The target was a DUF2442 domain-containing protein from Rhodospirillales.

Target sequence: MPGLLKNRIESATPLPDGRRVSLRWVGGAETCVDMAPLIARGGVFAALSDPALFAAVTVGPRGRSLAWPGELDLDADALWFEAHPTDNPFAQSAAAE

Starting antibody Fv, numbered sequentially along each chain: VH: EVQLVQSGAEVKKPGESLKISCKGSGYTFTDYYIGWVRQMPGKGLEWMGIIDLDDSGTRYSPSFQGQVTISADKSITTAYLQWSSLKASDTAMYYCARRSRYRISRFGDLWGQGTLVTVSS VL: DIVMTQTPLSSPVTLGQPASISCRSSQSDDDEDSVIDASWLQQRPGQPPRLLIYETDQRFSGVPDRFSGSGAGTDFTLKISRVEAEDVGVYYCMQSDIALATFGGGTKVEIK

Predicted structure:
Amino acid sequence: MPGLLKNRIESATPLPDGRRVSLRWVGGAETCVDMAPLIARGGVFAALSDPALFAAVTVGPRGRSLAWPGELDLDADALWFEAHPTDNPFAQSAAAE
Amino acid sequence: EVQLVQSGAEVKKPGESLKISCKGSGYTFTDYYIGWVRQMPGKGLEWMGIIDLDDSGTRYSPSFQGQVTISADKSITTAYLQWSSLKASDTAMYYCARRSRYRISRFGDLWGQGTLVTVSS
Amino acid sequence: DIVMTQTPLSSPVTLGQPASISCRSSQSDDDEDSVIDASWLQQRPGQPPRLLIYETDQRFSGVPDRFSGSGAGTDFTLKISRVEAEDVGVYYCMQSDIALATFGGGTKVEIK
């Protein structure tokens, strides 16, 4: 079922480098997400440059997000597409141009 | 303030071209996609297509592929919907709405006010 | 393609009483590693739609707690615990991926 917003995170472990989060997905997949680009873009996620806040990551309801204190969250499917670009519908559209 | 502001109502004749706009303000425009939704008089909502405001990639509903063009100008934080040749059946209200790149499941957390397009001879 | 089927088409409700709106997705749930979600939109007369519920049961910011969503498999429900005058309008369920959305046909809620 291509492109559905359905991926679920089982567990999330912040890595000691203060920039990556190790993810285990429902279904057994494992990925590692580098948060540095998102932090560098600014906006609400810039706060994650604080190591204490970064380390406080949790998995949101039904595994559908990563969450941090301060109402910061990031959809599981956004993280899935980052790790699996060929599942992202826009990657195919952009390549055709 | 955080808002999407659409261009004003249009009255056109069949065969004319039209480009309507949706300008975002008060937020980081390139962190979002802009989707376009049609609502024909007295009818429900219909998905037309969406544009990634970071790289301008577009995807269309099959029903609208080839019927409209979706584009954006990041320098003025504006998305566009355009027709090369309007038909009377294009008479409808057109809404833009945003989808967060980071909170994808929250499509429609912000909507434009709508642009009424009337096409009649 | 996904079809979202809403019932009822119209829901006249006495002020202060509950309302319940159902939505069924034609999407198969044969992938056990996945969950199917739906969102709910409200469109008051003469206004654009607004987001009420995302991810099946999560209330969007600013939405009163009298609105709640639930789901089981491909079946989704929006409930309004006590209908108020400002709740008059058309309610749409929606299911989407990042690029494509499908709306239900709408349910008109009105005060009888």

All structures and outcomes here were computed, so each verdict reflects a predicted interface and not a measured affinity.

The first variant combined light S34N and light I98E, and left predicted binding about the same. Light I98 had rested against target F81, P89 and F90, whereas the glutamate only grazed target L4. Light N34 lost the serine's faint contact with target K6. The pose shifted, bringing heavy R99 against target F90 and light E55 into a salt bridge with target R64, which may have offset the lost hydrophobic packing. The starting design remained the running best.

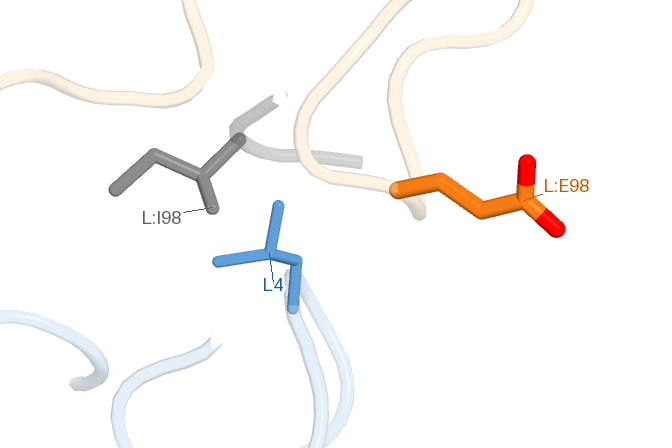
Light I98E near target L4, with the old binder laid onto the new pose, the old side chain in gray, the new one in orange and the target in blue. These views use one predicted model apiece and draw its polar contacts as dashes; the text follows the consensus of the predictions, so the two can differ.

Heavy D52L with heavy G57W was disfavored by the calculation. The tryptophan lay against target F90 and Q92 and hydrogen-bonded to the latter, but the leucine lost the aspartate's contact with target F90. Heavy Y33 and I50 also came away from that ring, and heavy R59 lost its hydrogen bond to the backbone of target P89. The bulky indole may have displaced more useful contacts than it supplied.

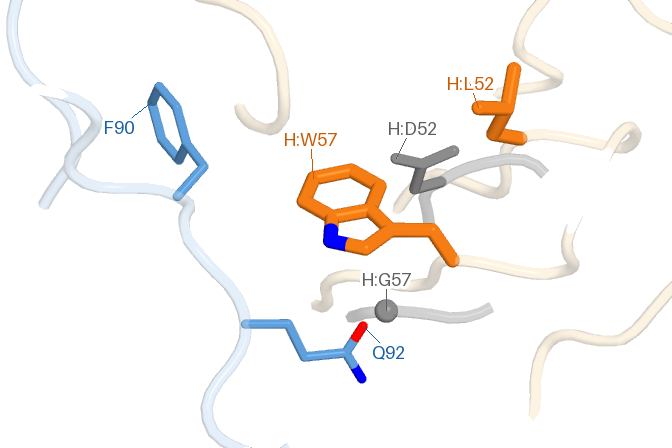
Heavy G57W and D52L, shown with target F90 and Q92.

A variant carrying light D97L and light A99S performed on a par with the running best in silico. The leucine kept the aspartate's contacts with target G3 and L4 and also reached target M1, while the serine held target F90 but let go of P89. Nearby, light I98 gained a backbone hydrogen bond to target G3. Closer engagement of the target's N-terminus thus came with losses elsewhere and no net predicted benefit.

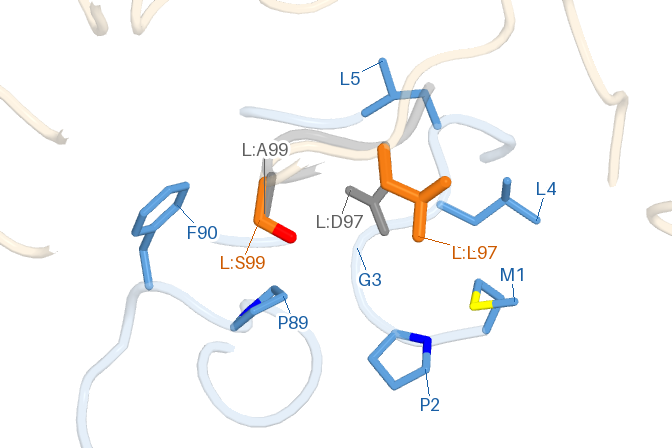
Light D97L and A99S, shown with target M1 through L5, P89 and F90.

Pairing heavy R99L with light S34I was predicted to weaken binding. Light I34 settled against target K6, which the serine had only brushed, and heavy L99 lost the arginine's marginal contact with target L5. In the shifted pose, heavy R103 lay along target D73 to D75, but heavy D52 and R59 parted from target F90. That loosening may have contributed, though neither replacement could be blamed separately.

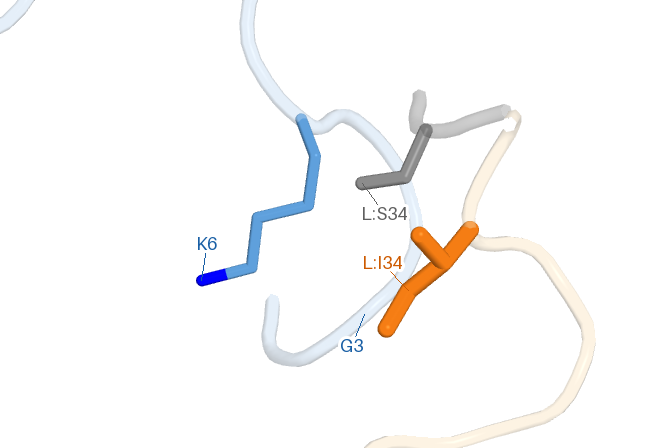
Light S34I, shown with target G3 and K6.

Heavy Y102F and heavy R103M, neighbors in CDR-H3, together gave a better predicted binder. The tyrosine had touched target L38, F45 and L74 and hydrogen-bonded to target R41. The phenylalanine, lacking the hydroxyl, leaned on target L38 and R41 and kept the backbone hydrogen bond with target D75. The methionine rested against target D73, giving up the arginine's salt bridge to that residue and its hydrogen bond to the backbone of target E71. Elsewhere, light S34 and I36 gained contact with target L5, and light Q95 with target L4. A less polar loop may have let both chains seat better. Both replacements were carried forward into the running best.

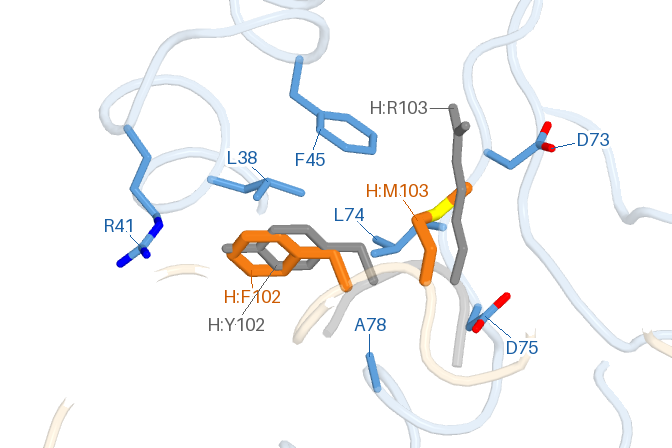
Heavy Y102F and R103M among target L38, R41, F45, D73, L74 and D75.

With heavy D31E and heavy Y33E, predicted binding became much weaker. Heavy D31 had formed a salt bridge with target R41, but the longer glutamate instead met target G43 and the backbone of V44. Heavy E33 lost the tyrosine's contact with target F90, and heavy F102 came off target R41. Keeping the charge at heavy 31 did not keep the salt bridge, and a carboxylate at heavy 33 was probably a poor partner for an aromatic ring.

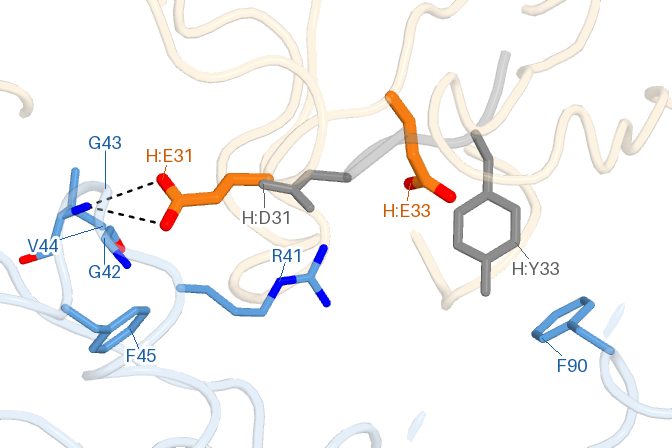
Heavy D31E and Y33E, shown with target R41 through F45 and F90.

The variant with heavy Y33K and light D57G underperformed the running best in silico. The lysine made no stable target contact, and the glycine lost the aspartate's glancing contact with target R62. The pose moved, and heavy D52 also left target F90. Side chains of either charge had now failed to hold that ring from heavy 33, suggesting a preference for the aromatic tyrosine, although each came with another replacement.

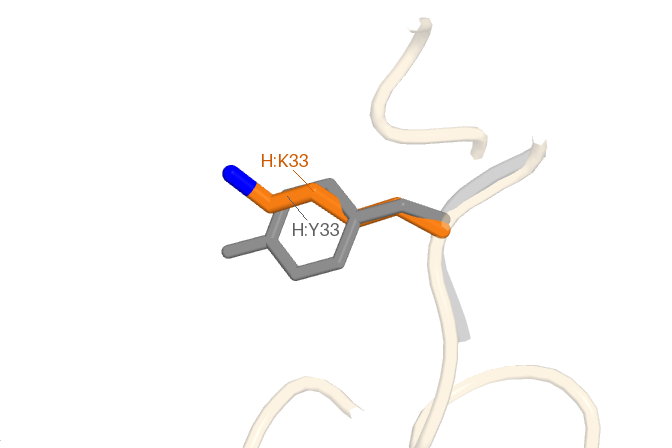
Heavy Y33K, with the old binder laid onto the new pose and no target residue near enough to draw.

Heavy D31Y plus heavy I51V made a poorer predicted binder. The tyrosine hydrogen-bonded to the backbone of target G42 in place of the salt bridge to target R41, and heavy F102 again lost touch with that arginine. Heavy 51 had no lasting target contact before or after. The missing salt bridge was the likelier cause, consistent with the earlier glutamate at heavy 31.

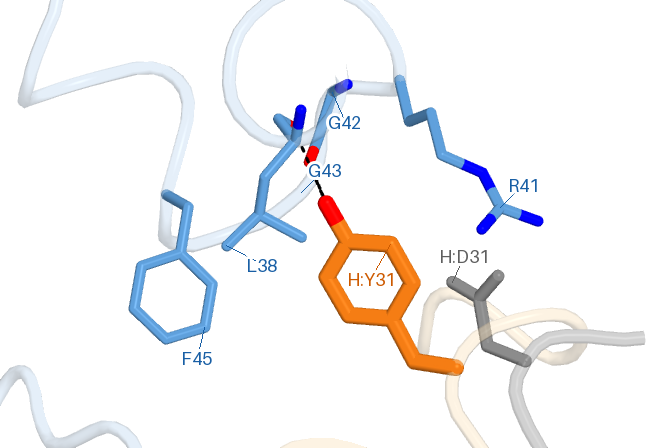
Heavy D31Y, shown with target L38, R41, G42, G43 and F45.

Introducing light E55W and light D97F made no appreciable difference to predicted binding. The tryptophan preserved the backbone hydrogen bond to target R62 and the contact with R64, and extended over target S65 and D75. The phenylalanine met target M1, G3 and L4, where the aspartate had touched target P89. Meanwhile light I2, E32 and D33 lost contacts with target L4, R8 and V26, respectively, perhaps canceling what the larger rings added. Neither replacement was kept.

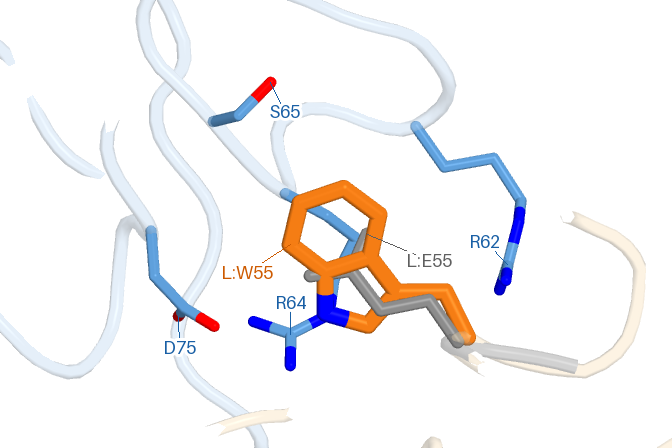
Light E55W beside target R62, R64, S65 and D75.

Heavy M103H together with light Q95F was predicted to bind less well than the running best. The histidine stayed against target D73 and added hydrogen bonds to its side chain and backbone, while light F95 touched target L4 as the glutamine had. The binder shifted, and heavy F102 exchanged its contact with target R41 for one with L74. The local contacts did not clearly explain the decline.

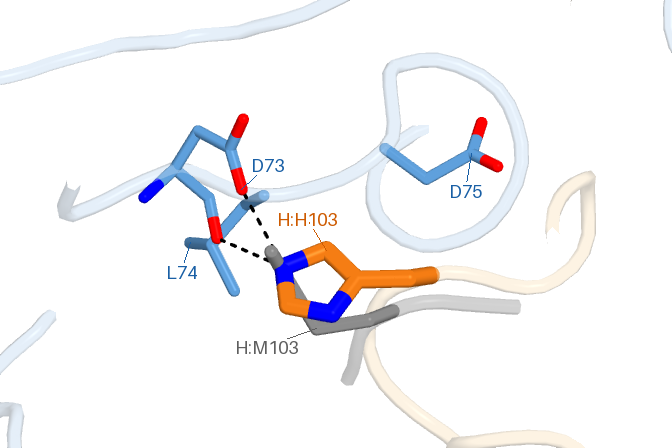
Heavy M103H beside target D73, L74 and D75.

The combination of heavy F102I and light D33Y was disfavored in the calculation. The isoleucine retained the backbone hydrogen bond with target D75, but lay against target F45 and L74 instead of L38 and R41. Light Y33 touched target V26 and G27, just as the aspartate had. Hydrophobicity alone seemed insufficient at heavy 102, where a short branched side chain lacks the reach and flat face of a ring.

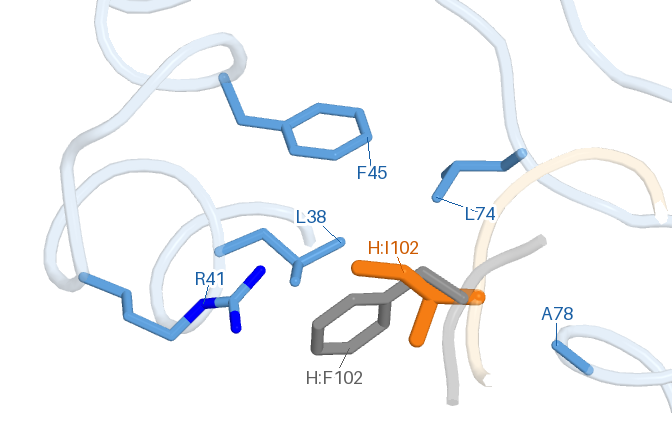
Heavy F102I among target L38, R41, F45, L74 and A78.

Light I36D and light A99L jointly underperformed in silico. The leucine kept the alanine's contacts with target P89 and F90, but the aspartate abandoned target L5. Neighboring CDR-L1 contacts went too, as light E32 lost its backbone hydrogen bond to target R8 and light D33 left target V26 and G27. Putting a charge in place of a hydrophobic contact plausibly unsettled this already acidic loop.

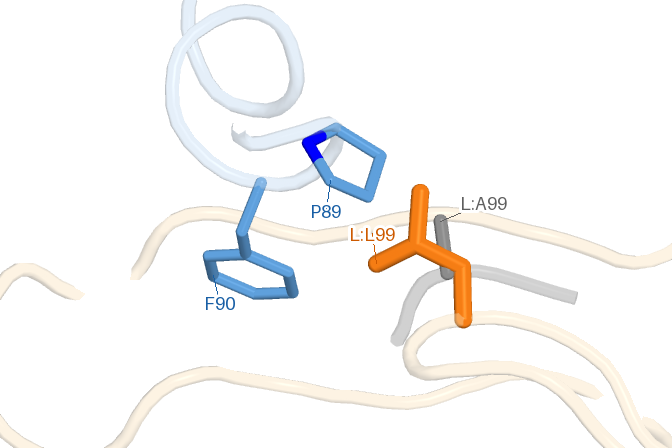
Light A99L, shown with target P89 and F90.

Heavy F102N with light Q95I produced a far poorer predicted binder. Like isoleucine before it, the asparagine kept the backbone bond with target D75 and traded target L38 and R41 for F45 and L74, this time placing a polar amide among nonpolar side chains. Light I95 scarcely reached target L4, and light S34 and V35 lost their packing with target L5 and K6, respectively. Losses on both chains may account for the size of the drop.

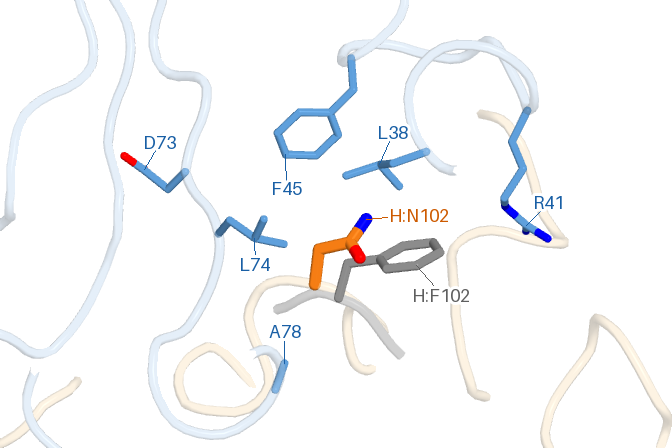
Heavy F102N among target L38, R41, F45, D73, L74 and A78.

The replacements heavy D52N and light D37E were predicted to strengthen binding. In the running best, light D37 had only skimmed target K6 and R62. The glutamate, longer by a methylene, lay against target K6, R62 and R64 and formed a salt bridge with R62. Heavy N52 kept just a trace of the aspartate's contact with target F90. Better reach into the basic patch was the most plausible explanation, though no variant separated the two changes. Both were carried forward, and this became the running best.

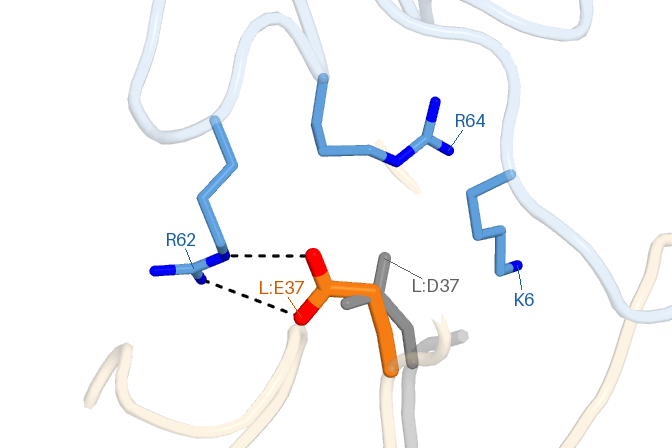
Light D37E beside target K6, R62 and R64.

A variant with heavy I104S and light D33N came out about level with the new running best in the calculation. The serine gave up the isoleucine's packing against target R64, S65 and D73, but kept the backbone hydrogen bond to target D73 and added one from its hydroxyl. Light N33 retained target V26 and also touched G27. The polar bond may have compensated for the lost packing, and the running best was unchanged.

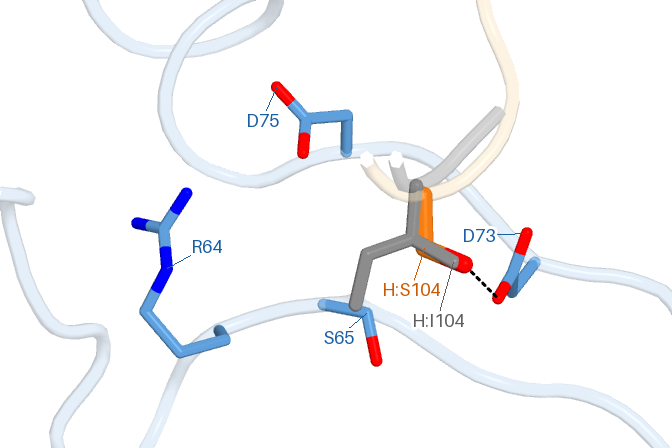
Heavy I104S, shown with target R64, S65, D73 and D75.

Heavy T58F and light D33L were, as a pair, neither favored nor disfavored by the calculation. Where the threonine had only brushed target F90, heavy F58 touched target E97 and made a backbone hydrogen bond to target S93. The leucine stayed on target V26, while light Q27 lost target L4. The added contacts near the target's C-terminus brought no evident advantage, and the variant was not carried forward.

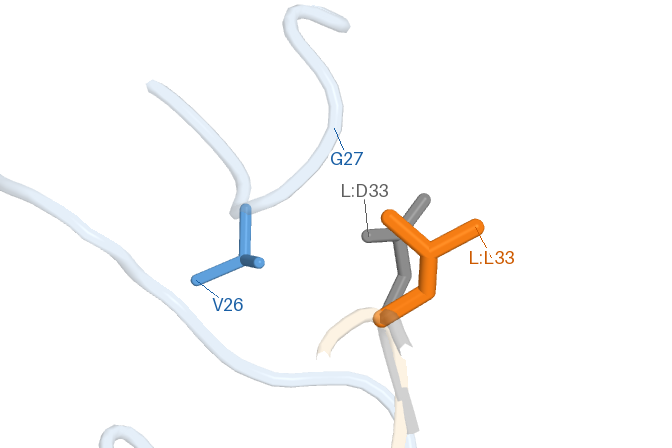
Light D33L beside target V26 and G27.

Combining heavy M103S with light I98Q was predicted to weaken binding greatly. The methionine had lain against target F45 and D73, whereas the serine hydrogen-bonded to target D73 and no longer reached F45. The glutamine left target F81, P89 and F90 for L4. The pose changed, and heavy I104 lost its packing with target S65 and D73. Removing hydrophobic contacts on both chains probably mattered, but light I98E had been tolerated in the starting background, so the loss could not be assigned to light 98 alone.

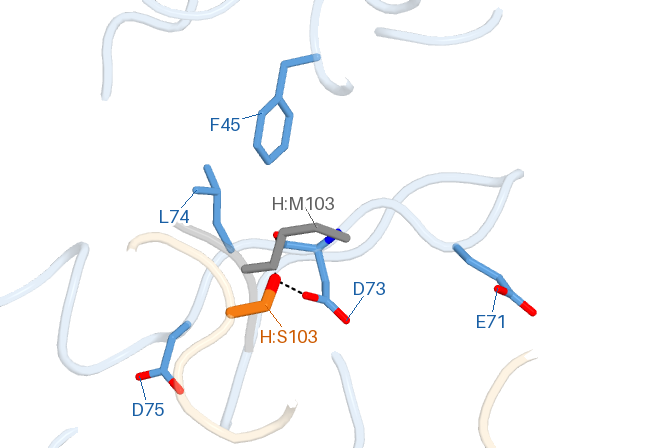
Heavy M103S among target F45, E71, D73, L74 and D75.

The best design overall carried heavy D52N, Y102F and R103M with light D37E. It far outperformed the starting design in silico, and its interface was predicted with confidence.

Final sequence: VH: EVQLVQSGAEVKKPGESLKISCKGSGYTFTDYYIGWVRQMPGKGLEWMGIINLDDSGTRYSPSFQGQVTISADKSITTAYLQWSSLKASDTAMYYCARRSRFMISRFGDLWGQGTLVTVSS VL: DIVMTQTPLSSPVTLGQPASISCRSSQSDDDEDSVIEASWLQQRPGQPPRLLIYETDQRFSGVPDRFSGSGAGTDFTLKISRVEAEDVGVYYCMQSDIALATFGGGTKVEIK

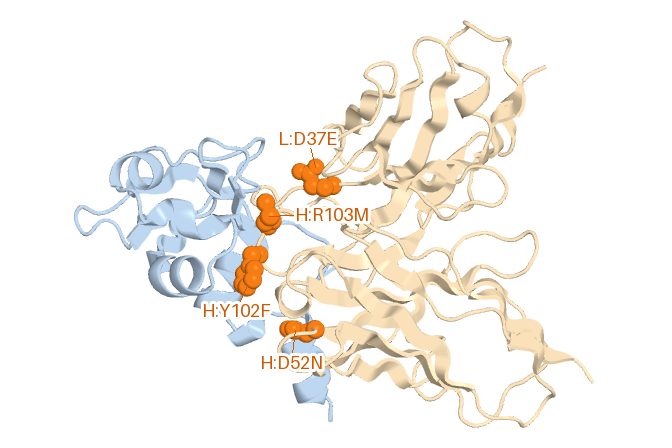
The whole final complex, with the target in pale blue, the binder in pale orange and the side chains that differ from the start as orange spheres.

Against this target, the predictions favored a hydrophobic CDR-H3 tip supported by acidic residues facing the target's arginines. Because replacements came in pairs, the preference at each position remained an inference. Heavy 102 did best as a phenylalanine against target L38, R41 and F45, with its backbone bonded to target D75, and heavy 103 as a methionine spanning target F45 and D73. For the acids, length appeared to matter as well as charge: aspartate suited heavy 31 opposite target R41, while glutamate suited light 37 among target K6, R62 and R64. Light E55 and D57 added salt bridges to that basic patch, and heavy R106 paired with target D73. The favored design also surrounded target F90 with heavy Y33, I50 and R59 and light I98, and held target L5 and L4 through light I36 and Q95.

The calculation disfavored variants that put a charge at heavy 33 or light 36, removed the ring at heavy 102, placed histidine or serine at heavy 103, made light 95 hydrophobic, or broke the salt bridge from heavy 31. Variants with tryptophan at heavy 57 or leucine at heavy 99 also fell behind, each with contacts to target F90 lost. Larger side chains at light 55, light 97 and heavy 58 were tolerated without predicted gain, so extra contacts alone were a poor guide to a better predicted binder.